Scientist: The target is a DUF4258 domain-containing protein from Gammaproteobacteria: MEQPDNIIMFSDLSEAAARSKLRELAKDSSKVFYTEHARKRMKQRKITPSQILCCMEHGQFEEGPYRETNGSWKMKLSVISAGDVISVVVVLDYDDITKDHSIVITVIRG

The starting binder is a nanobody: EVQLVESGGGLVQPGGSLRLSCAASGFTVSTYHMAWYRQAPGKGRELVAAILRSGLPLYADSVKGRFTISRDNAKNTLYLQMNSLRPEDTAVYYCAADEEPPLREEDWKHWGQGTLVTVSS

Structure prediction before any mutation:
Amino acid sequence: MEQPDNIIMFSDLSEAAARSKLRELAKDSSKVFYTEHARKRMKQRKITPSQILCCMEHGQFEEGPYRETNGSWKMKLSVISAGDVISVVVVLDYDDITKDHSIVITVIRG
Amino acid sequence: EVQLVESGGGLVQPGGSLRLSCAASGFTVSTYHMAWYRQAPGKGRELVAAILRSGLPLYADSVKGRFTISRDNAKNTLYLQMNSLRPEDTAVYYCAADEEPPLREEDWKHWGQGTLVTVSS
């Protein structure tokens, strides 16, 4: 489901555009937030932040990007990293105060 | 009862191609996550490729561009097409499957017996 024609960063987000933004955000840890669920999963499964970042930069889109009712963009990426199947659900949300996007990471089972 | 039976291994020259098959019974291949692992002599098993239940294929860096994982739902079979084979691809190849999303080697519930691939001149 795509929004009507608006500027691409707010109404329509392609896989290529999402990839570009994910790579940019992965290089700035101050913009990457992990849910408590994600932190628990990472500890349980011994998944490192490096593997999460690898998935953001190199992972293949398994689902989305698609627009959530709250206006954010949700996507699921998957990759083999260090011999493990890593899958992450990423929510890309625009912060009106900072004029930038942020990432909420939740780790799901592969 | 879930069973996985690999076939298609053999001796092939460097640069050659080989297709491995994993015939599945007891489940439908499209409803499980599936993977190919390999174990070279004196080494641990390593993940080569996976195809997720969603259909998304994933590859280890060492085989990207050379290997293709696929499934044929009509034949209930998983495949690994291996092109541009190198001596370092020599290993016993194992098929793995799990209805739950696996993260690591120990998480895969079902395994085949393995099929030997030897790449040698």
């Amino acid at each position: 489901m795509e929004q009507p024609d608006n500027i691409i960063m707010f109404s329509d987000l392609s896989e290529a555009a999402a990839r570009s933004k994910l790579r940019e955000l992965a290089k700035d840890s101050s913009k990457v937030f992990y849910t408590e669920h994600a932190r628990k999963r990472m500890k349980q499964r011994k998944i490192t932040p490096s593997q999460i970042l690898c998935c953001m930069e190199h992972g293949q889109f398994e689902e989305g990007p698609y627009r959530e009712t709250n206006g954010s963009w949700k996507m699921k990426l998957s990759v083999i990293s260090a011999g493990d199947v890593i899958s992450v659900v990423v929510v890309l949300d625009y912060d009106d105060i900072t004029k930038d996007h942020s990432i909420v990471i939740t780790v799901i089972r592969g | 009862e879930v069973q996985l039976v690999e076939s298609g291994g053999g001796l092939v020259q460097p640069g050659g191609s080989l297709r491995l098959s994993c015939a599945a019974s007891g489940f439908t291949v499209s409803t499980y996550h599936m993977a190919w692992y390999r174990q070279a002599p004196g080494k641990g098993r390593e993940l080569v490729a996976a195809i997720l239940r969603s259909g998304l294929p994933l590859y280890a860096d060492s085989v990207k561009g050379r290997f293709t994982i696929s499934r044929d739902n009509a034949k209930n079979t998983l495949y690994l097409q291996m092109n541009s084979l190198r001596p370092e691809d020599t290993a016993v190849y194992y098929c793995a499957a799990d209805e739950e999303p696996p993260l690591r080697e120990e998480d895969w519930k079902h395994w085949g017996q393995g099929t030997l691939v030897t790449v040698s001149s």

Where do they meet?

Colleague: On target strands that include Q60 to E62, S78 to I80 and D84 to S87, along with helix residue R45 and loop residue R109. The nanobody's CDR2 covers the first two stretches, framework L47 rests on target I80, and CDR3 pairs its backbone with target V85. Numbering is sequential along each chain, rather than by antibody convention. All the complexes here are modeled, so both contacts and binding outcomes are predictions, not measurements.

Scientist: With the start as our template, what does L58R do? That CDR2 leucine lies against target S78, V79 and I80.

Colleague: It is expected to hurt badly. No reliable binding pose emerges, probably because a long, charged side chain suits this largely nonpolar patch poorly.

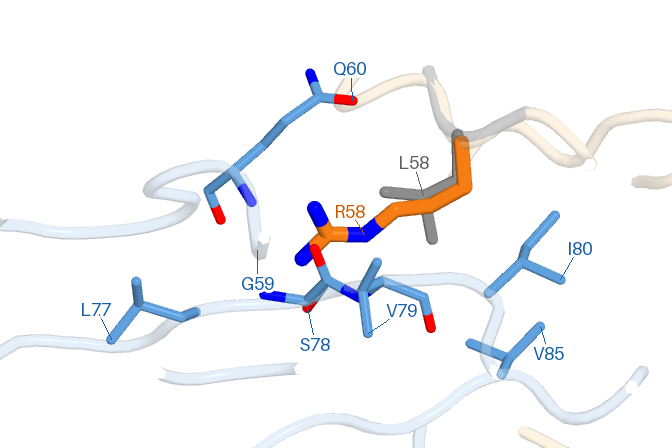
L58R near target S78, V79 and I80, with the old side chain gray, the new one orange and target residues blue. In every panel, a dashed line is a polar contact in that particular model; a bond that most other predictions lack is treated as absent in the text.

Scientist: In CDR3, L103 touches target R45 and pairs backbones with V85, while R104 hydrogen-bonds to target R45's backbone and touches D84. What about L103D+R104W?

Colleague: Predicted affinity is much lower, with no convincing complex. Changing both neighbors may disrupt the loop's hold, though their effects can't be separated.

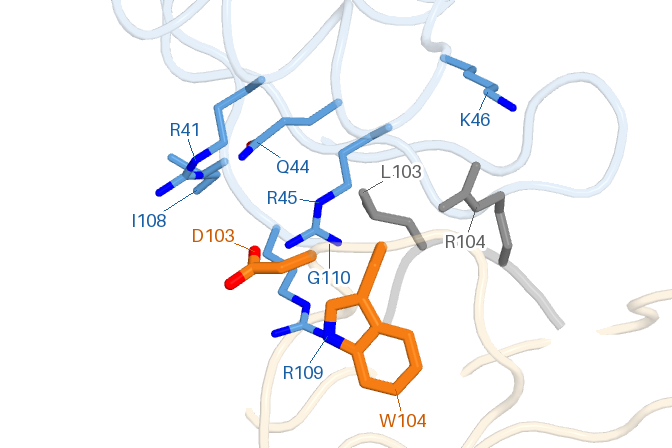
L103D+R104W near target R45, K46 and R109.

Scientist: And L56M+L103Q? It changes that same leucine and CDR2's L56, which rests on target Q60 and E62.

Colleague: This is expected to help, and it becomes the template. M56 adds target F61. Q103 keeps the backbone pairing, hydrogen-bonds to target R45's backbone and touches I47 and D84, while binder P101 leaves target G110. Glutamine's polar tip plausibly satisfies exposed backbone, but either mutation could be responsible.

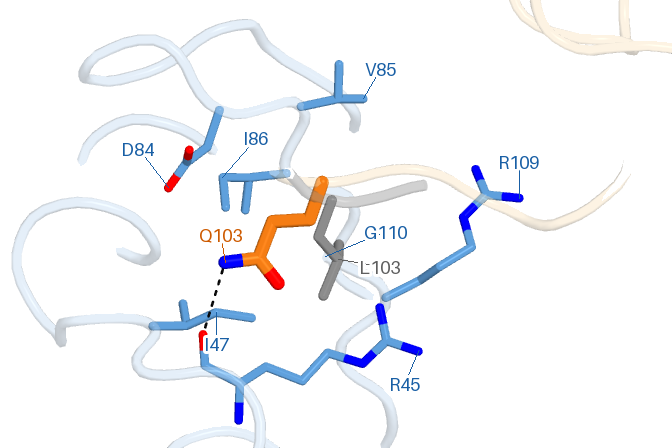
L103Q among target R45, I47, D84 and V85.

Scientist: H33Y+Q103T changes that glutamine and a CDR1 histidine that grazes target R109. How does it fare?

Colleague: It is computed to be very unfavorable, and the nanobody has no dependable placement. Threonine may be too short to replace glutamine, or tyrosine too bulky.

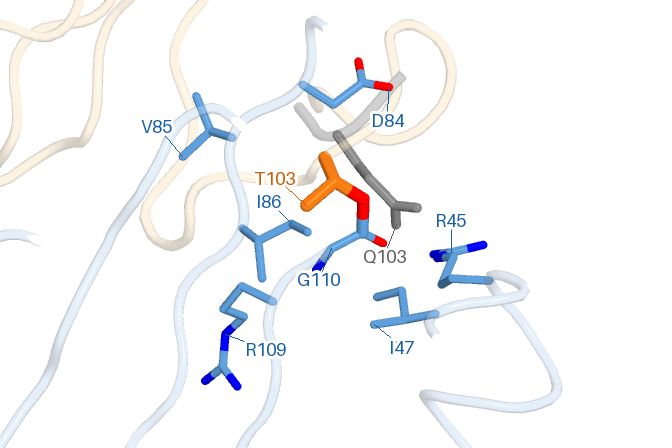
Q103T among target R45, I47, D84 and V85.

Scientist: CDR3's P102 only brushes target V85. What happens with P102Y?

Colleague: That design is expected to be a far weaker binder, with no credible pose. Since proline touches so little, its job may be to shape the loop.

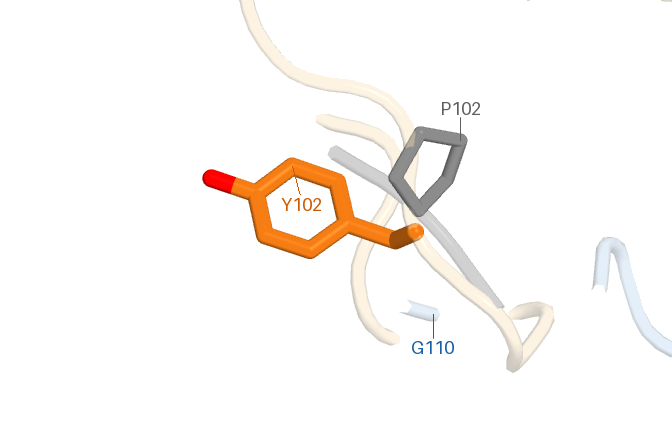
P102Y beside target G110.

Scientist: How about P57R+P101A? CDR2's P57 hydrogen-bonds through its backbone to target Q60, and CDR3's P101 now leans on target R109.

Colleague: The pair is predicted to be very harmful. Both contacts survive, and binder R104 even adds target K46, so the contacts don't explain it. Lost proline rigidity might.

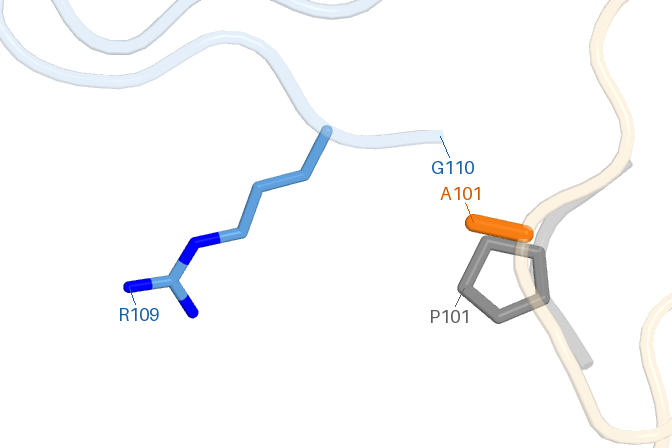
P101A beside target R109 and G110.

Scientist: CDR2's A50 skims target I80 and V85, and P102 skims V85 too. What of A50Y+P102D?

Colleague: Predicted affinity drops sharply, leaving no trustworthy complex. Tyrosine could crowd the strands, and removing P102 could again distort the loop.

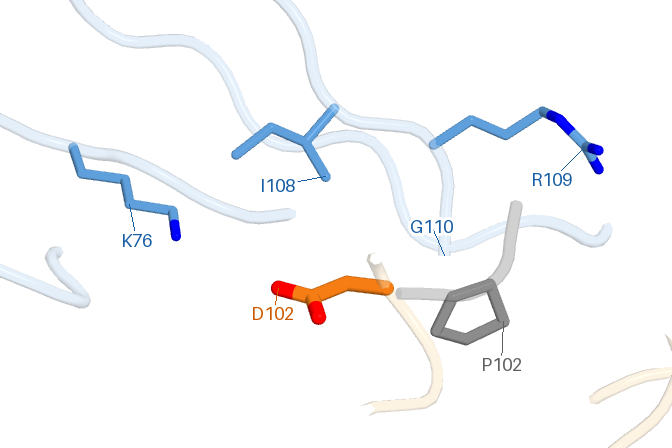
P102D near target K76, R109 and G110.

Scientist: What about P101D alone, replacing the proline against target R109?

Colleague: It is computed to be favorable and is carried forward. D101 still touches R109 and gains a backbone hydrogen bond to target R45, though binder Q103 and R104 lose theirs to that residue. Binder L47 adds target G83. A negative charge probably suits these nearby arginines.

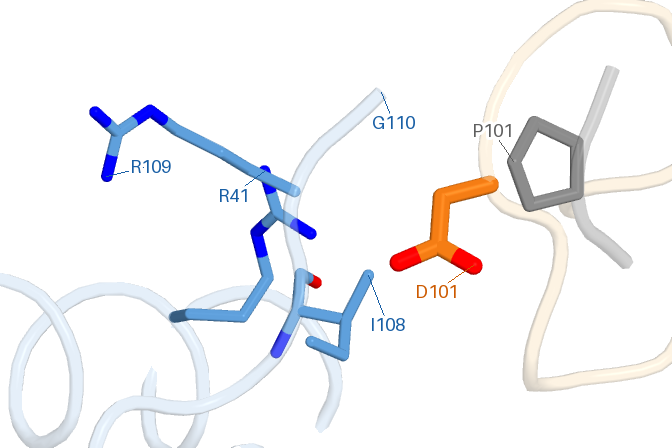
P101D near target R41, R109 and G110.

Scientist: H33 now has no consistent target contact, and M56 touches target Q60 and E62. What does H33S+M56L give?

Colleague: Predicted affinity is higher, making this the template. S33 has no lasting contact either, and the restored leucine keeps methionine's partners. Binder L58 gains target Q60, while D101 loses its bond to target R45 and R104 leaves target R45 and K46. These shifts don't clearly explain the gain.

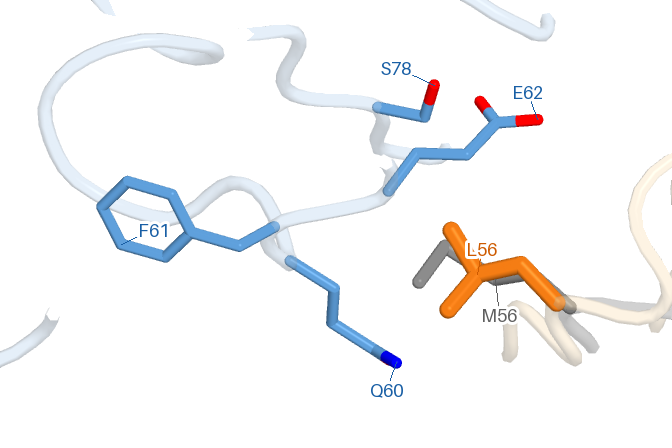
M56L beside target Q60, F61 and E62.

Scientist: CDR2's S54 hydrogen-bonds to target E62, and L58 spans target Q60 and S78 to I80. And S54R+L58T?

Colleague: Those mutations are expected to hurt greatly, and no pose is reliable. Threonine likely covers less of the patch, and arginine may not fit serine's space despite the acid nearby.

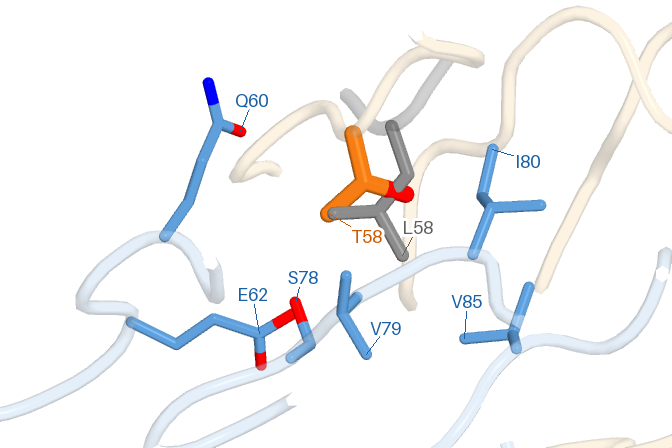
L58T near target Q60, S78, V79 and I80.

Scientist: Consider P102L+Q103T. P102 grazes target V85. In this template, Q103 again bonds to target R45's backbone, pairs with V85, and touches I47, D84 and I86.

Colleague: The design is expected to be a weaker binder. Both new residues touch target R109, but of glutamine's contacts T103 keeps only the backbone pairing, presumably for lack of reach. Binder R104 also approaches the like-charged target K46.

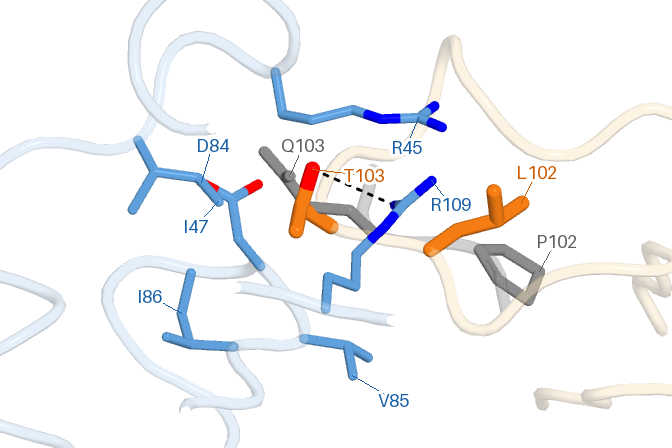
P102L+Q103T near target R45, V85 and R109.

Scientist: D101 now forms a salt bridge with target R109. What if it changes along with that glutamine, in D101W+Q103W?

Colleague: That is computed to be highly unfavorable, without a believable pose. Two large rings remove the charge pairing and probably overfill the site.

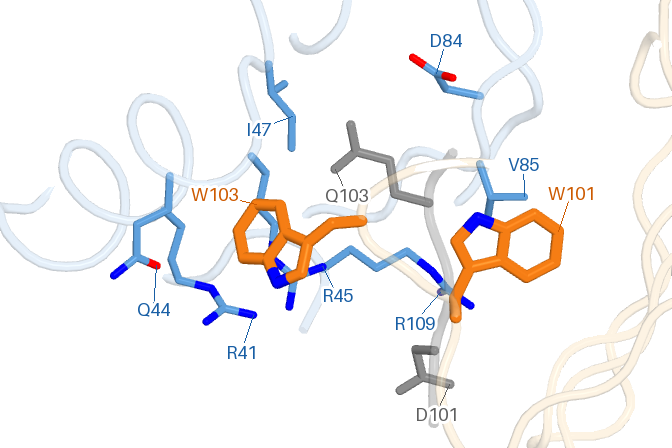
D101W+Q103W near target R45, D84, V85 and R109.

Scientist: CDR2's L52 lightly contacts target E62, S78, V85 and S87, and P57 has its backbone bond to target Q60. How does L52Q+P57E do?

Colleague: It is predicted to be harmful. Q52 hydrogen-bonds to target E62 and E57 keeps the backbone bond, but binder L58 trades target Q60 and V79 for V85. Losing proline may unsettle its neighbor.

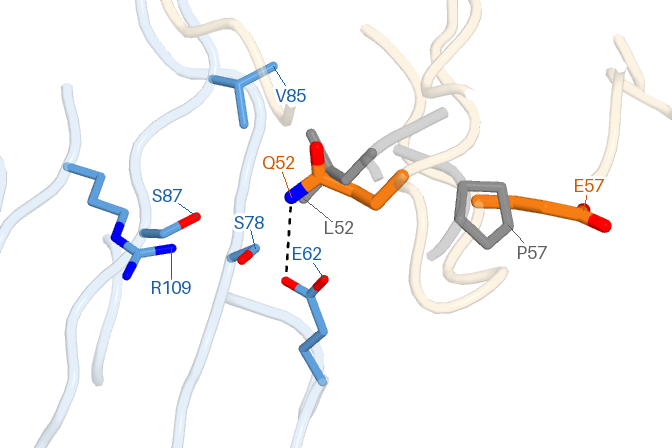
L52Q+P57E with target E62, S78, V85 and S87.

Scientist: And P102F+E105A? P102 just reaches target V85, while CDR3's E105 has no regular target partner.

Colleague: Predicted affinity is far lower. F102 lies against target R109 and G110, A105 stays unengaged, and binder L58 loses target Q60. Added contact apparently cannot replace proline's geometry, though E105A may contribute.

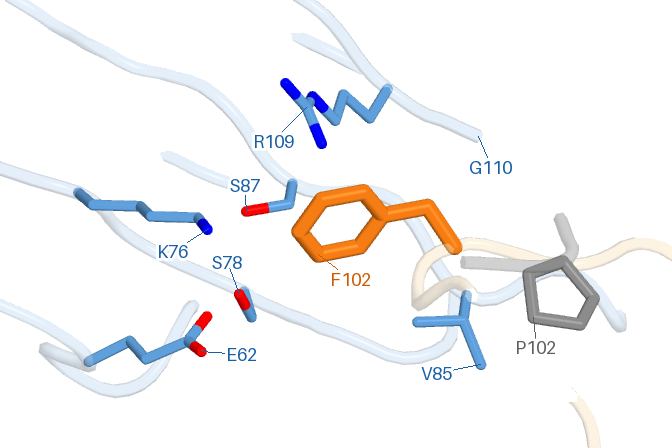
P102F near target V85, R109 and G110.

Scientist: What about A50I+L52K? Both old residues only skim the target strands around V85.

Colleague: It is predicted to be harmless but no improvement, so the template stays. I50 touches target V85. K52 forms a salt bridge with target E62 and a hydrogen bond with S87, but sits near target K76, whose repulsion may cancel the benefit.

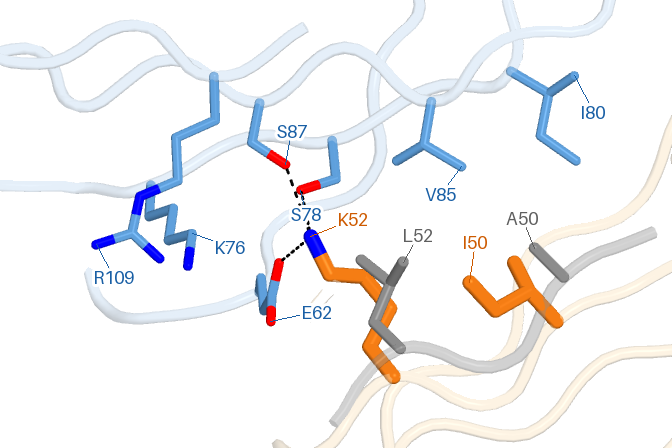
A50I+L52K among target E62, K76, V85 and S87.

Scientist: P57L+D101E alters the residues bonded to target Q60 and R109. What follows?

Colleague: It is expected to hurt. L57 retains the backbone bond, and E101 bridges to both target K76 and R109, yet binder L58 loses target Q60. Replacing P57 may cost more than the extra charge pairing supplies.

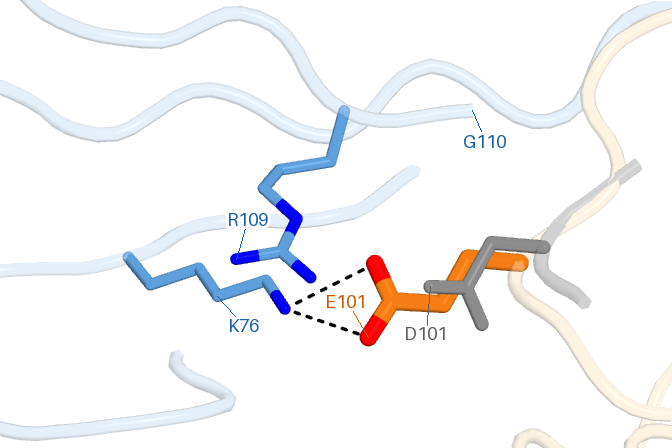
D101E near target K76, R109 and G110.

Scientist: What does L56H do where leucine covers target Q60 and E62?

Colleague: Predicted affinity is lower. H56 touches only Q60, and binder P57 loses its backbone bond. The polar ring probably fits this surface less well than leucine.

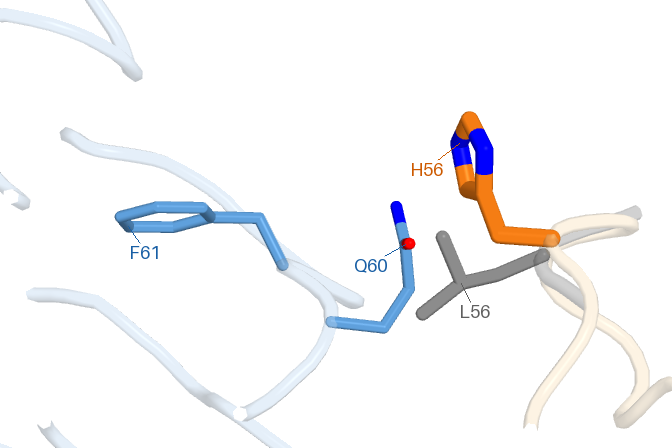
L56H beside target Q60 and F61.

Scientist: And L56N+Y59P, changing that leucine and a CDR2 tyrosine that brushes target I80?

Colleague: This is computed to be unfavorable. N56 touches target Q60 and bonds to F61's backbone but gives up E62, while P59 still brushes target I80. Lost nonpolar coverage or proline's backbone restriction could be the cause.

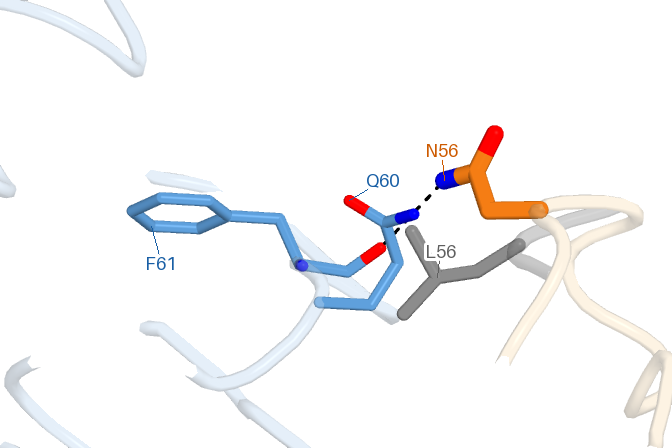
L56N beside target Q60 and F61.

Scientist: Which design comes out best overall?

Colleague: The one carrying H33S+P101D+L103Q, with leucine back at 56. It is expected to be a much stronger binder than the start, although confidence in its modeled interface is moderate. Its sequence is: EVQLVESGGGLVQPGGSLRLSCAASGFTVSTYSMAWYRQAPGKGRELVAAILRSGLPLYADSVKGRFTISRDNAKNTLYLQMNSLRPEDTAVYYCAADEEDPQREEDWKHWGQGTLVTVSS

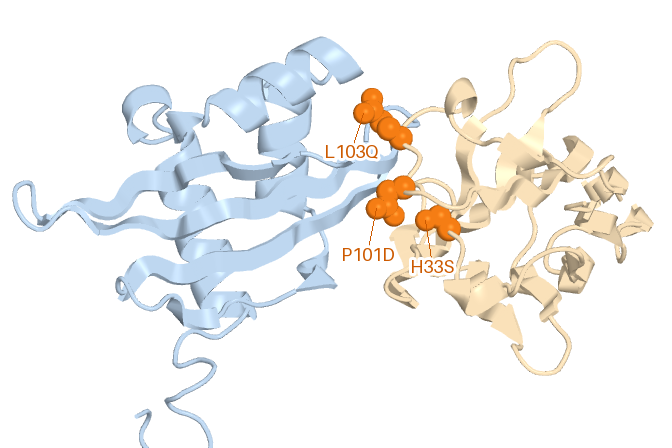
The whole final complex, with the target pale blue, the binder pale orange and the H33S+P101D+L103Q side chains as orange spheres.

Scientist: So what does this target want from a binder?

Colleague: The predictions favor nonpolar side chains across its strands: binder L56 on target Q60 and E62, L58 on target S78 to I80, and L47 on target I80 and G83. Alongside them, the binder's small S54 hydrogen-bonds to target E62, and P57's backbone to target Q60. In CDR3, they favor aspartate at 101 facing target R109, proline at 102, and glutamine at 103, bonding to the backbones of target R45 and V85. The support for Q103 and S33 comes only from paired mutations.

They disfavor designs that replace P57 or P102, put polar or charged residues at 56 or 58, or bring bulky aromatics into 101 to 104. Extra contacts alone don't guarantee higher predicted affinity.